Editing a minibinder against a TetR family regulator

A proline set in a helix marks this site on a TetR family transcriptional regulator from an unclassified Novosphingobium. Around it lie alanines and leucines, bordered by glutamates, arginines and a lysine. The binder was a helical protein of 84 residues. All structures and outcomes here were computed predictions, never measurements.

Target sequence: MATRIKKGNREDAAVRRAQIIDEAIRQIGQIGSRGFTIQGLASKCGISNAGLLHYFGSKDGVLIALVDEIESREEVIVAPLLAATKASSGNGEDAYVAMVRLLRRIIERYREIPELGRFLIVLQTDAMDPAHPAHAWFLARAEETEDLFGQLLAPWAVDAQEAARMCYALIFGLARRWYDKPESFDLGQTLERAVRAIVPFESD

Starting binder: SFFDLIRAIFKIAERNEDAKEFFSLFNEMFDDDSGFGHHGSSKDFEELEEELEELAKKIMKELDEDDREVFEKLLDLVEKFRRR

Backbone model:
Amino acid sequence: MATRIKKGNREDAAVRRAQIIDEAIRQIGQIGSRGFTIQGLASKCGISNAGLLHYFGSKDGVLIALVDEIESREEVIVAPLLAATKASSGNGEDAYVAMVRLLRRIIERYREIPELGRFLIVLQTDAMDPAHPAHAWFLARAEETEDLFGQLLAPWAVDAQEAARMCYALIFGLARRWYDKPESFDLGQTLERAVRAIVPFESD
Amino acid sequence: SFFDLIRAIFKIAERNEDAKEFFSLFNEMFDDDSGFGHHGSSKDFEELEEELEELAKKIMKELDEDDREVFEKLLDLVEKFRRR
Repeated sequence: MATRIKKGNREDAAVRRAQIIDEAIRQIGQIGSRGFTIQGLASKCGISNAGLLHYFGSKDGVLIALVDEIESREEVIVAPLLAATKASSGNGEDAYVAMVRLLRRIIERYREIPELGRFLIVLQTDAMDPAHPAHAWFLARAEETEDLFGQLLAPWAVDAQEAARMCYALIFGLARRWYDKPESFDLGQTLERAVRAIVPFESD
Repeated sequence: SFFDLIRAIFKIAERNEDAKEFFSLFNEMFDDDSGFGHHGSSKDFEELEEELEELAKKIMKELDEDDREVFEKLLDLVEKFRRR
């Protein structure tokens, strides 16, 4: 016991911090950021409250660390897929199909990591409260996501910003419904149908 | 940030034809119809991987310093993505 701890003391601290973050993701997905407590998190991780506060300072410190972790994980999950979309330049039918497939593949990728997806739905909803420590982060994330969608949809959308707003809202609403009753419908297929309805292909 | 990274990646893809080809080949690895989406040790998959490596080397020579740093990060993310 002591030898393992001593051998990887600095590595164990980083691993311990990551384990606490993973558990917080799970708890927030289940009971929300308001139901989540330092005591409950520390107990589940098998450490003292003081030990947990050493890593994060406060409950708000945990929530701030979680948004940093989301960004890191989203780089791995989504950036390669978005890069692949730019390979299909222009506004032809092949580019349209690639764009629709991209949006579908992104939501299906998040579905493959259900604890993260559920967590994002719940935390984003909680963060509507302006006093929530993640409020500004999620507000900026929503605006940036809509801007990105607007760029992707612009070749085919009559009003790219309106289409982006609709798609973003549909992704959130469809995902939330899917997490209420997993496998009750094909999330990717339903998203694809919705995008095609909002932004139908034109030969122009 | 994540969105800054995405904007930089899009800029590279708009300005470099070899990068566009790289992303197209990468996208083929995960096309549902291709069969490359899961590891099967096929010769076609190995040939695609070699082609991607050759393109990456060529792209690295073509990019300026800032774009090269972004592309290197993307290559690392692609590797992490593939391990899952």

Each step edited the template, meaning the best design so far, and was judged against it. Edited residues always belong to the binder, and the partners they touch belong to the target.

Step 1 combined Phe10Lys, Leu77Ile and Phe81Trp. Phe10, in the binder's first helix, lay against Leu82, Lys86, Leu148 and Leu152. In its fourth helix, Leu77 touched Glu75 and Val76, while Phe81 covered Pro80, Leu81 and Arg109. Predicted binding weakened, and the model could not place the binder reliably. A charge among leucines may have been costly, but no edit was tested alone.

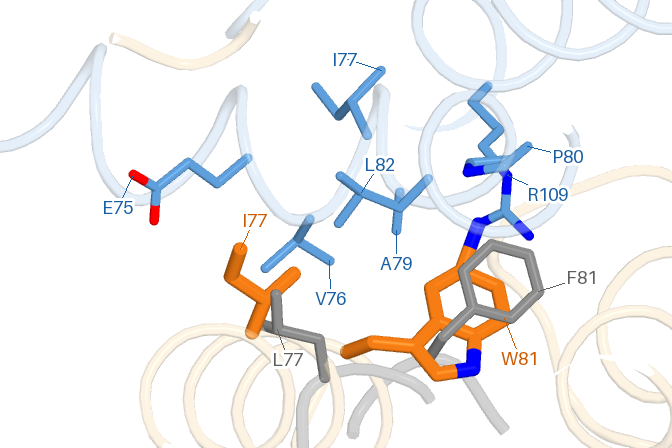
Phe81Trp and Leu77Ile near target Val76, Pro80 and Arg109, with old side chains gray, new ones orange and target residues blue. In every panel, a dashed line is a polar contact in that particular model; the text goes by what most predictions agree on, which may be fewer bonds.

Step 2 made Arg84Leu at the binder's C-terminal end, where the arginine only grazed Arg109. The prediction was a regression from the template. No dependable pose emerged, and so faint an original contact does not explain the loss.

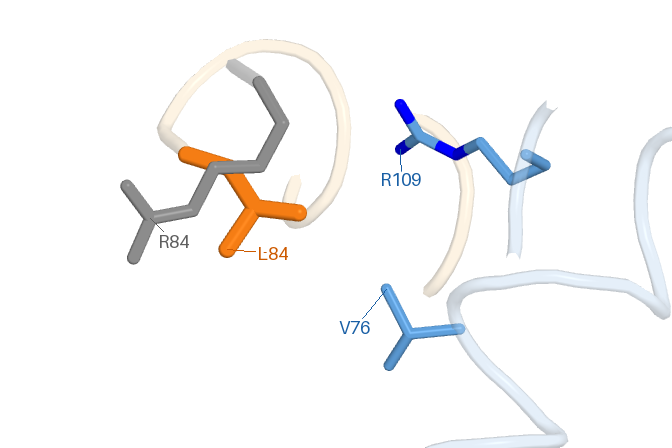
Arg84Leu, overlaid on the earlier design's pose, with target Val76 and Arg109.

Step 3 joined Phe10Leu, Phe30Ile and Phe81Val. Phe10 and Phe81 sat on their hydrophobic patches, and Phe30, in the second helix, brushed Arg105. Following these edits, the complex showed greatly impaired predicted binding and an uncertain pose. Shrinking several rings at once probably left too little packing surface.

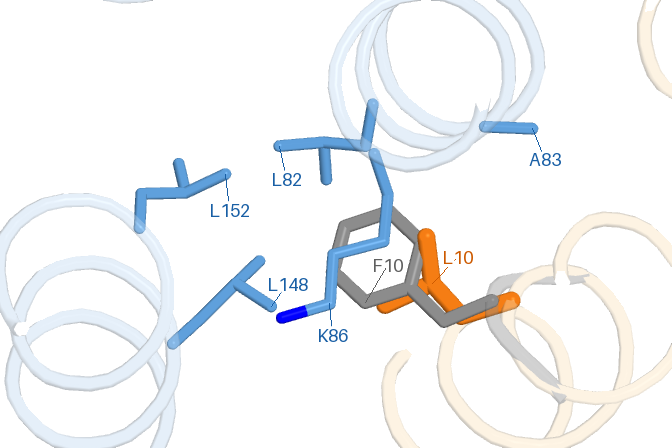
Phe10Leu with target Leu82, Lys86, Leu148 and Leu152.

Step 4 edited the first helix with Phe2Met, Ile6Val and Ala13Ile. Phe2 had rested on Glu74, Glu75 and Val78, Ile6 on Ala79 and Leu82, and Ala13 on Lys86. The predicted effect on binding was an improvement, and this became the template. Met2 kept the old partners and added packing and a backbone hydrogen bond with Glu71. Val6 met Leu82 and Leu148, while Ile13 spanned Ala83, Lys86 and Ala87. Elsewhere, binder Asn27 lost its hydrogen bond to Arg105. The helix may have seated more closely, though the credit cannot be divided.

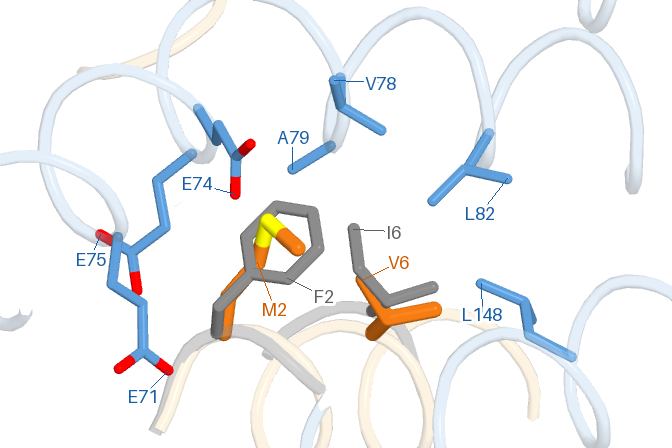
Phe2Met and Ile6Val with target Glu71, Glu75, Val78, Leu82 and Leu148.

Step 5 tried Ser1Glu, Phe26Tyr and Arg84Ala. Ser1 skimmed Glu71 and Glu75, Phe26 packed against Pro80, and Arg84 now touched Ile77 near the like-charged Arg109. The outcome was a loss of predicted binding. Glu1 sat close to the acidic Glu71 and Glu144, Tyr26 hardly reached Pro80 and Ala84, and Ala84 of the binder held no steady contact. Repulsion and thinner packing could both have contributed.

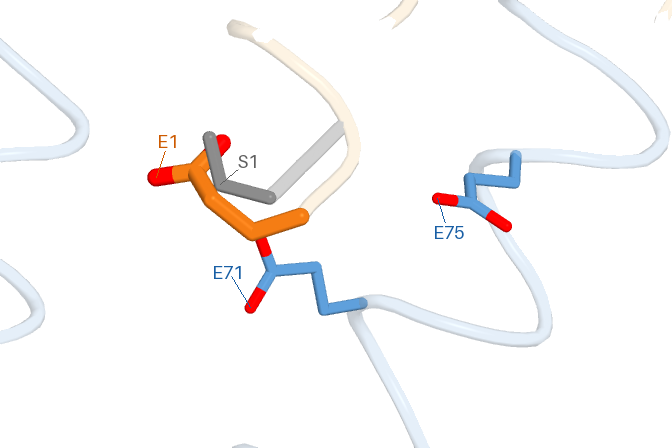
Ser1Glu with target Glu71 and Glu75.

Step 6 brought together Phe23Tyr, Asn27Leu and Lys73Asn. In the second helix, Phe23 rested on Ala83 and Asn27 on Ala84, while Lys73, in the fourth, formed a salt bridge with Glu75. Binding was predicted to be much weaker, with no trustworthy pose. Asparagine cannot form that salt bridge, but either other edit could also have been responsible.

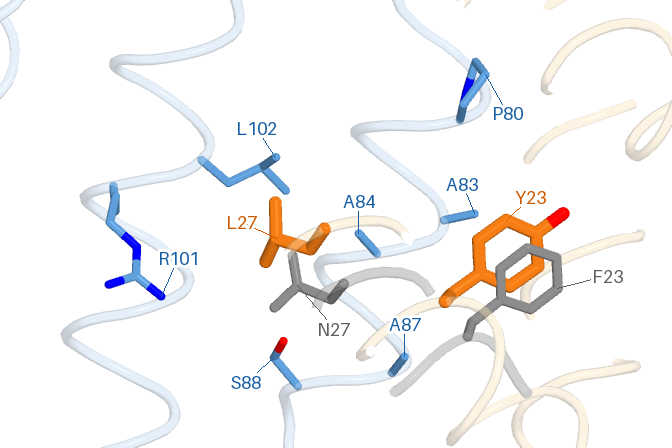
Phe23Tyr and Asn27Leu with target Ala83, Ala84, Ala87 and Arg101.

Step 7 made Phe10Ala, Leu74Thr and Arg84Glu. Phe10 lay on Leu82, Lys86 and Leu148, Leu74 on Ala79, and Arg84 on Ile77. The model called this a regression. Ala10 retained only Lys86, and Thr74 lost steady contact. Glu84 made a backbone hydrogen bond to Arg109, which apparently could not offset the missing hydrophobic packing.

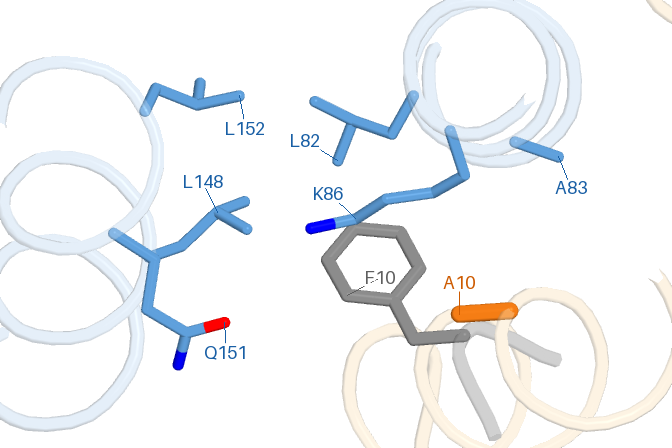
Phe10Ala with target Leu82, Lys86 and Leu148.

Step 8 was Ile9Val, at a first-helix residue packed against Ala83. Following the edit, predicted binding was essentially unchanged, and the template was kept. Val9 only just reached Ala83, while binder Asn27 gained a hydrogen bond to Ser88. The extra carbon of isoleucine seemed to matter little.

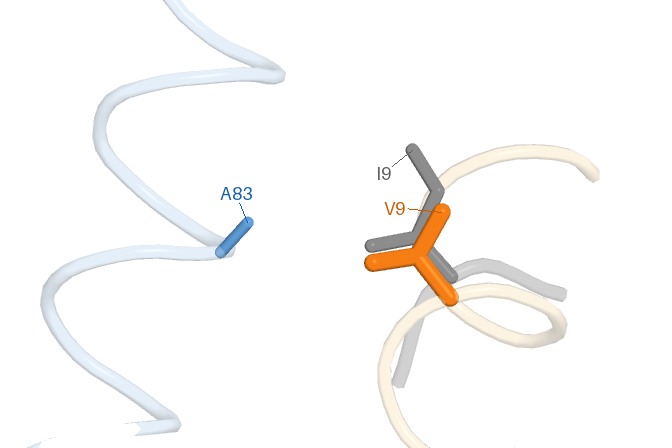
Ile9Val with target Ala83.

Step 9 combined Leu5Val, Phe10Tyr and Asp31Thr. Leu5 lightly touched Glu75 and Ala79, Phe10 occupied its leucine patch, and Asp31 formed a salt bridge with Arg101. The computed effect on binding was a reduction. Val5 still grazed Glu75, but Tyr10 lost Leu148 and Thr31 had no steady partner. A hydroxyl near the leucines and a missing charge pair were both plausible costs.

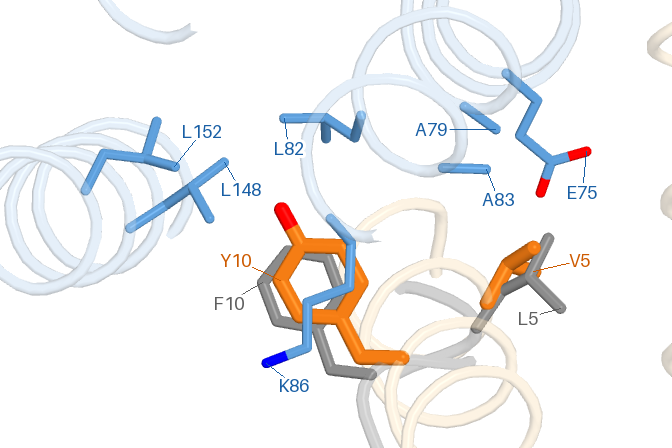
Phe10Tyr and Leu5Val with target Glu75, Ala79, Leu82, Lys86 and Leu148.

Step 10 tested Ile13Thr, where the isoleucine spanned Ala83, Lys86 and Ala87. The predicted outcome was a large loss of binding, and the pose became unreliable. Threonine is branched like isoleucine but smaller and polar, which probably suited the alanine methyl groups poorly.

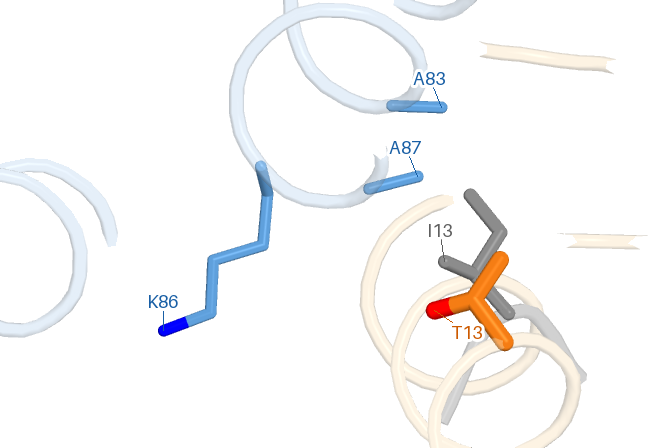
Ile13Thr with target Ala83, Lys86 and Ala87.

Step 11 replaced the same isoleucine, on the same patch, through Ile13Trp. Predicted binding weakened sharply, again without a credible pose. The indole was presumably too bulky. Together, these steps suggested that position 13 needed both a nonpolar side chain and a limited size.

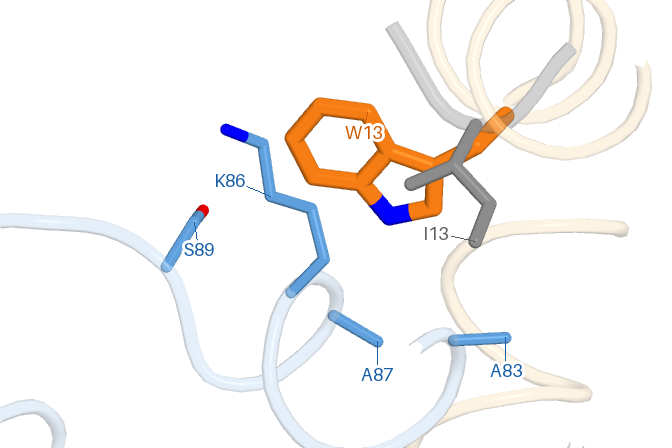
Ile13Trp with target Ala83, Lys86, Ala87 and Ser89.

Step 12 made Phe10Met alone, replacing the ring that touched Leu82, Lys86 and Leu148. This was a predicted regression from the template. Met10 touched Ala83 and Lys86 but neither leucine. Phenylalanine's broad, nonpolar ring seemed the best way to reach them, consistent with the losses in every variant carrying lysine, leucine, alanine or tyrosine here.

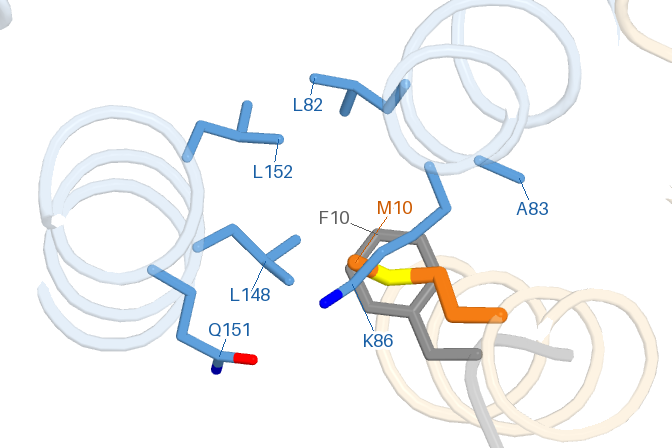
Phe10Met with target Leu82, Ala83, Lys86 and Leu148.

Step 13 was Asn27Asp, at a residue packed against Ala84. Following this edit, the complex showed improved predicted binding, and it became the template. Asp27 kept Ala84 and formed a salt bridge with Arg105, as did the neighboring binder Asp31. Since the side chain hardly changed shape, negative charge beside the target's arginines was the likely cause.

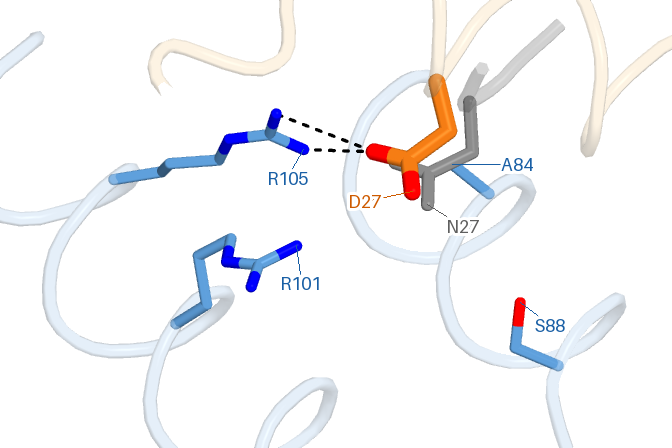
Asn27Asp with target Ala84, Arg101 and Arg105.

Step 14 tested Phe23Tyr by itself, where the ring lay on Ala83. The effect on predicted binding was a large reduction. Tyr23 still touched Ala83, although binder Met2 lost its hydrogen bond to Glu71 and Phe3 lost Arg141. The local contacts do not explain so large a drop, but the hydroxyl may have shifted the fit. This edit alone could have accounted for step 6.

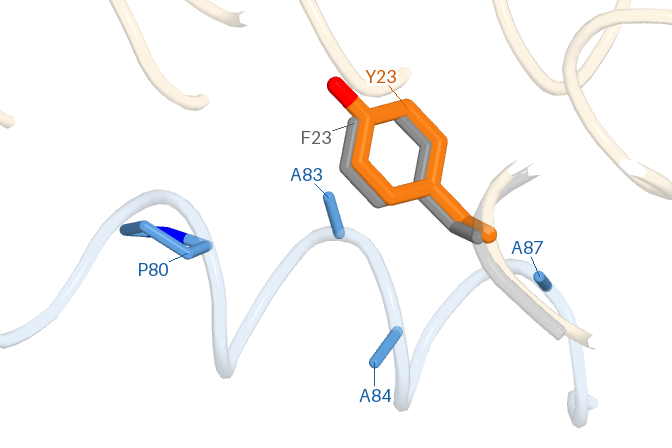
Phe23Tyr with target Pro80, Ala83, Ala84 and Ala87.

Step 15 joined Ala8Ser, Phe26Leu and Phe30Ile. Ala8 had no steady partner, Phe26 lay on Pro80, and Phe30 made a backbone hydrogen bond to Arg105. The outcome was a predicted gain in binding, and all the edits entered the template. Ser8 remained without steady contact, Leu26 only skimmed Pro80, and Ile30 packed against Arg105. Smaller side chains may have let the second helix settle better, though none was isolated. Phe30Ile had also appeared in step 3, a reminder that a group's result need not apply to each member.

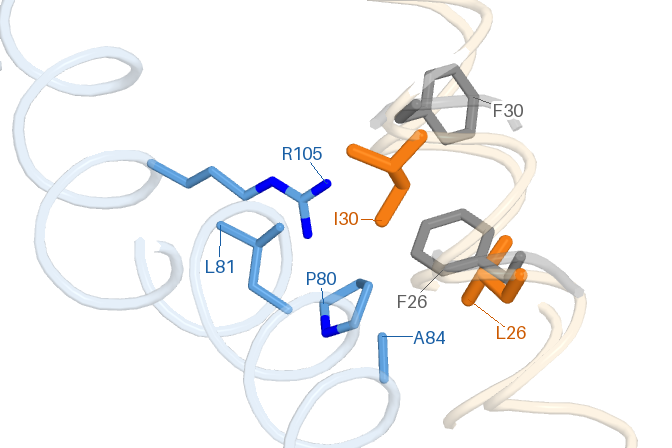
Phe30Ile and Phe26Leu with target Pro80, Leu81, Ala84 and Arg105.

Step 16 made Phe3Pro, Asp31Asn and Lys80Glu. Phe3 covered Arg141, Glu144 and Thr145, Asp31 paired with Arg101 and Arg105, and Lys80 rested on Val76. Binding was predicted to weaken greatly. Pro3 kept only Glu144, Asn31 offered just a hydrogen bond to Arg105, and Glu80 stayed on Val76. Binder Arg7 also lost its salt bridge to Glu144. Reduced packing and lost charge pairs probably added up.

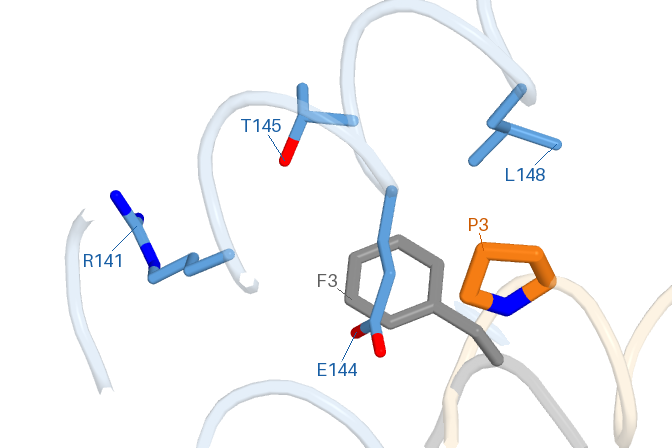
Phe3Pro with target Arg141, Glu144, Thr145 and Leu148.

Step 17 isolated Lys80Glu, again starting from the lysine on Val76. The prediction was a regression, though a smaller one than in step 16. Glu80 still packed against Val76, so the contacts gave no explanation. A negative charge may have been unwelcome near the target's glutamate-rich stretch.

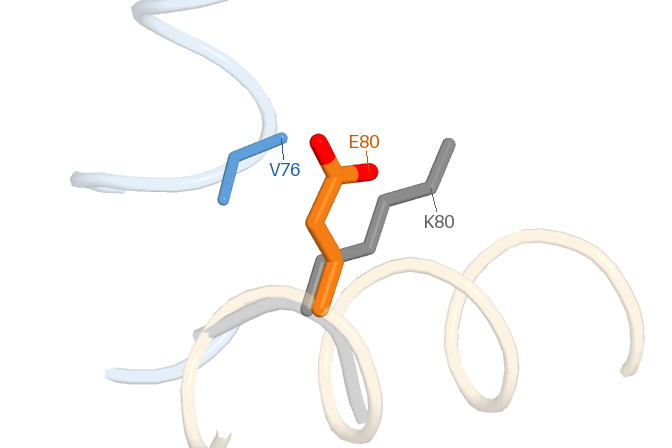
Lys80Glu with target Val76.

The best design was the template from step 15, carrying Phe2Met, Ile6Val, Ala8Ser, Ala13Ile, Phe26Leu, Asn27Asp and Phe30Ile. It was predicted to bind far better than the starting design, with a confidently modelled interface.

Final binder: SMFDLVRSIFKIIERNEDAKEFFSLLDEMIDDDSGFGHHGSSKDFEELEEELEELAKKIMKELDEDDREVFEKLLDLVEKFRRR

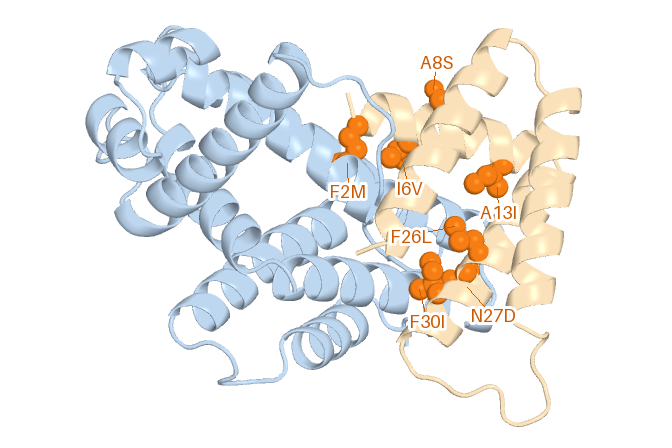
The final complex, with the target pale blue, the binder pale orange and side chains that differ from the start as orange spheres.

For this target, the predictions favor nonpolar packing along the helix bearing Pro80, with matched charges at the edges. The clearest preferences are binder Phe10 against Leu82, Lys86 and Leu148, a mid-sized aliphatic residue such as Ile13 against Ala83 and Lys86, and Phe23 on Ala83. Met2, Phe3, Val6, Ile30 and Phe81 extend that packing, on evidence from grouped edits only, while position 9 accepts isoleucine or valine.

The predictions also favor aspartates at binder positions 27 and 31, facing the target's Arg101 and Arg105. Binder Arg7, Glu14 and Lys73 pair with target Glu144, Lys86 and Glu75, respectively. They disfavor replacing Phe10, putting threonine or tryptophan at 13, adding a hydroxyl at 23, putting glutamate at 80 or leucine at 84 and, less certainly, placing an acid at position 1.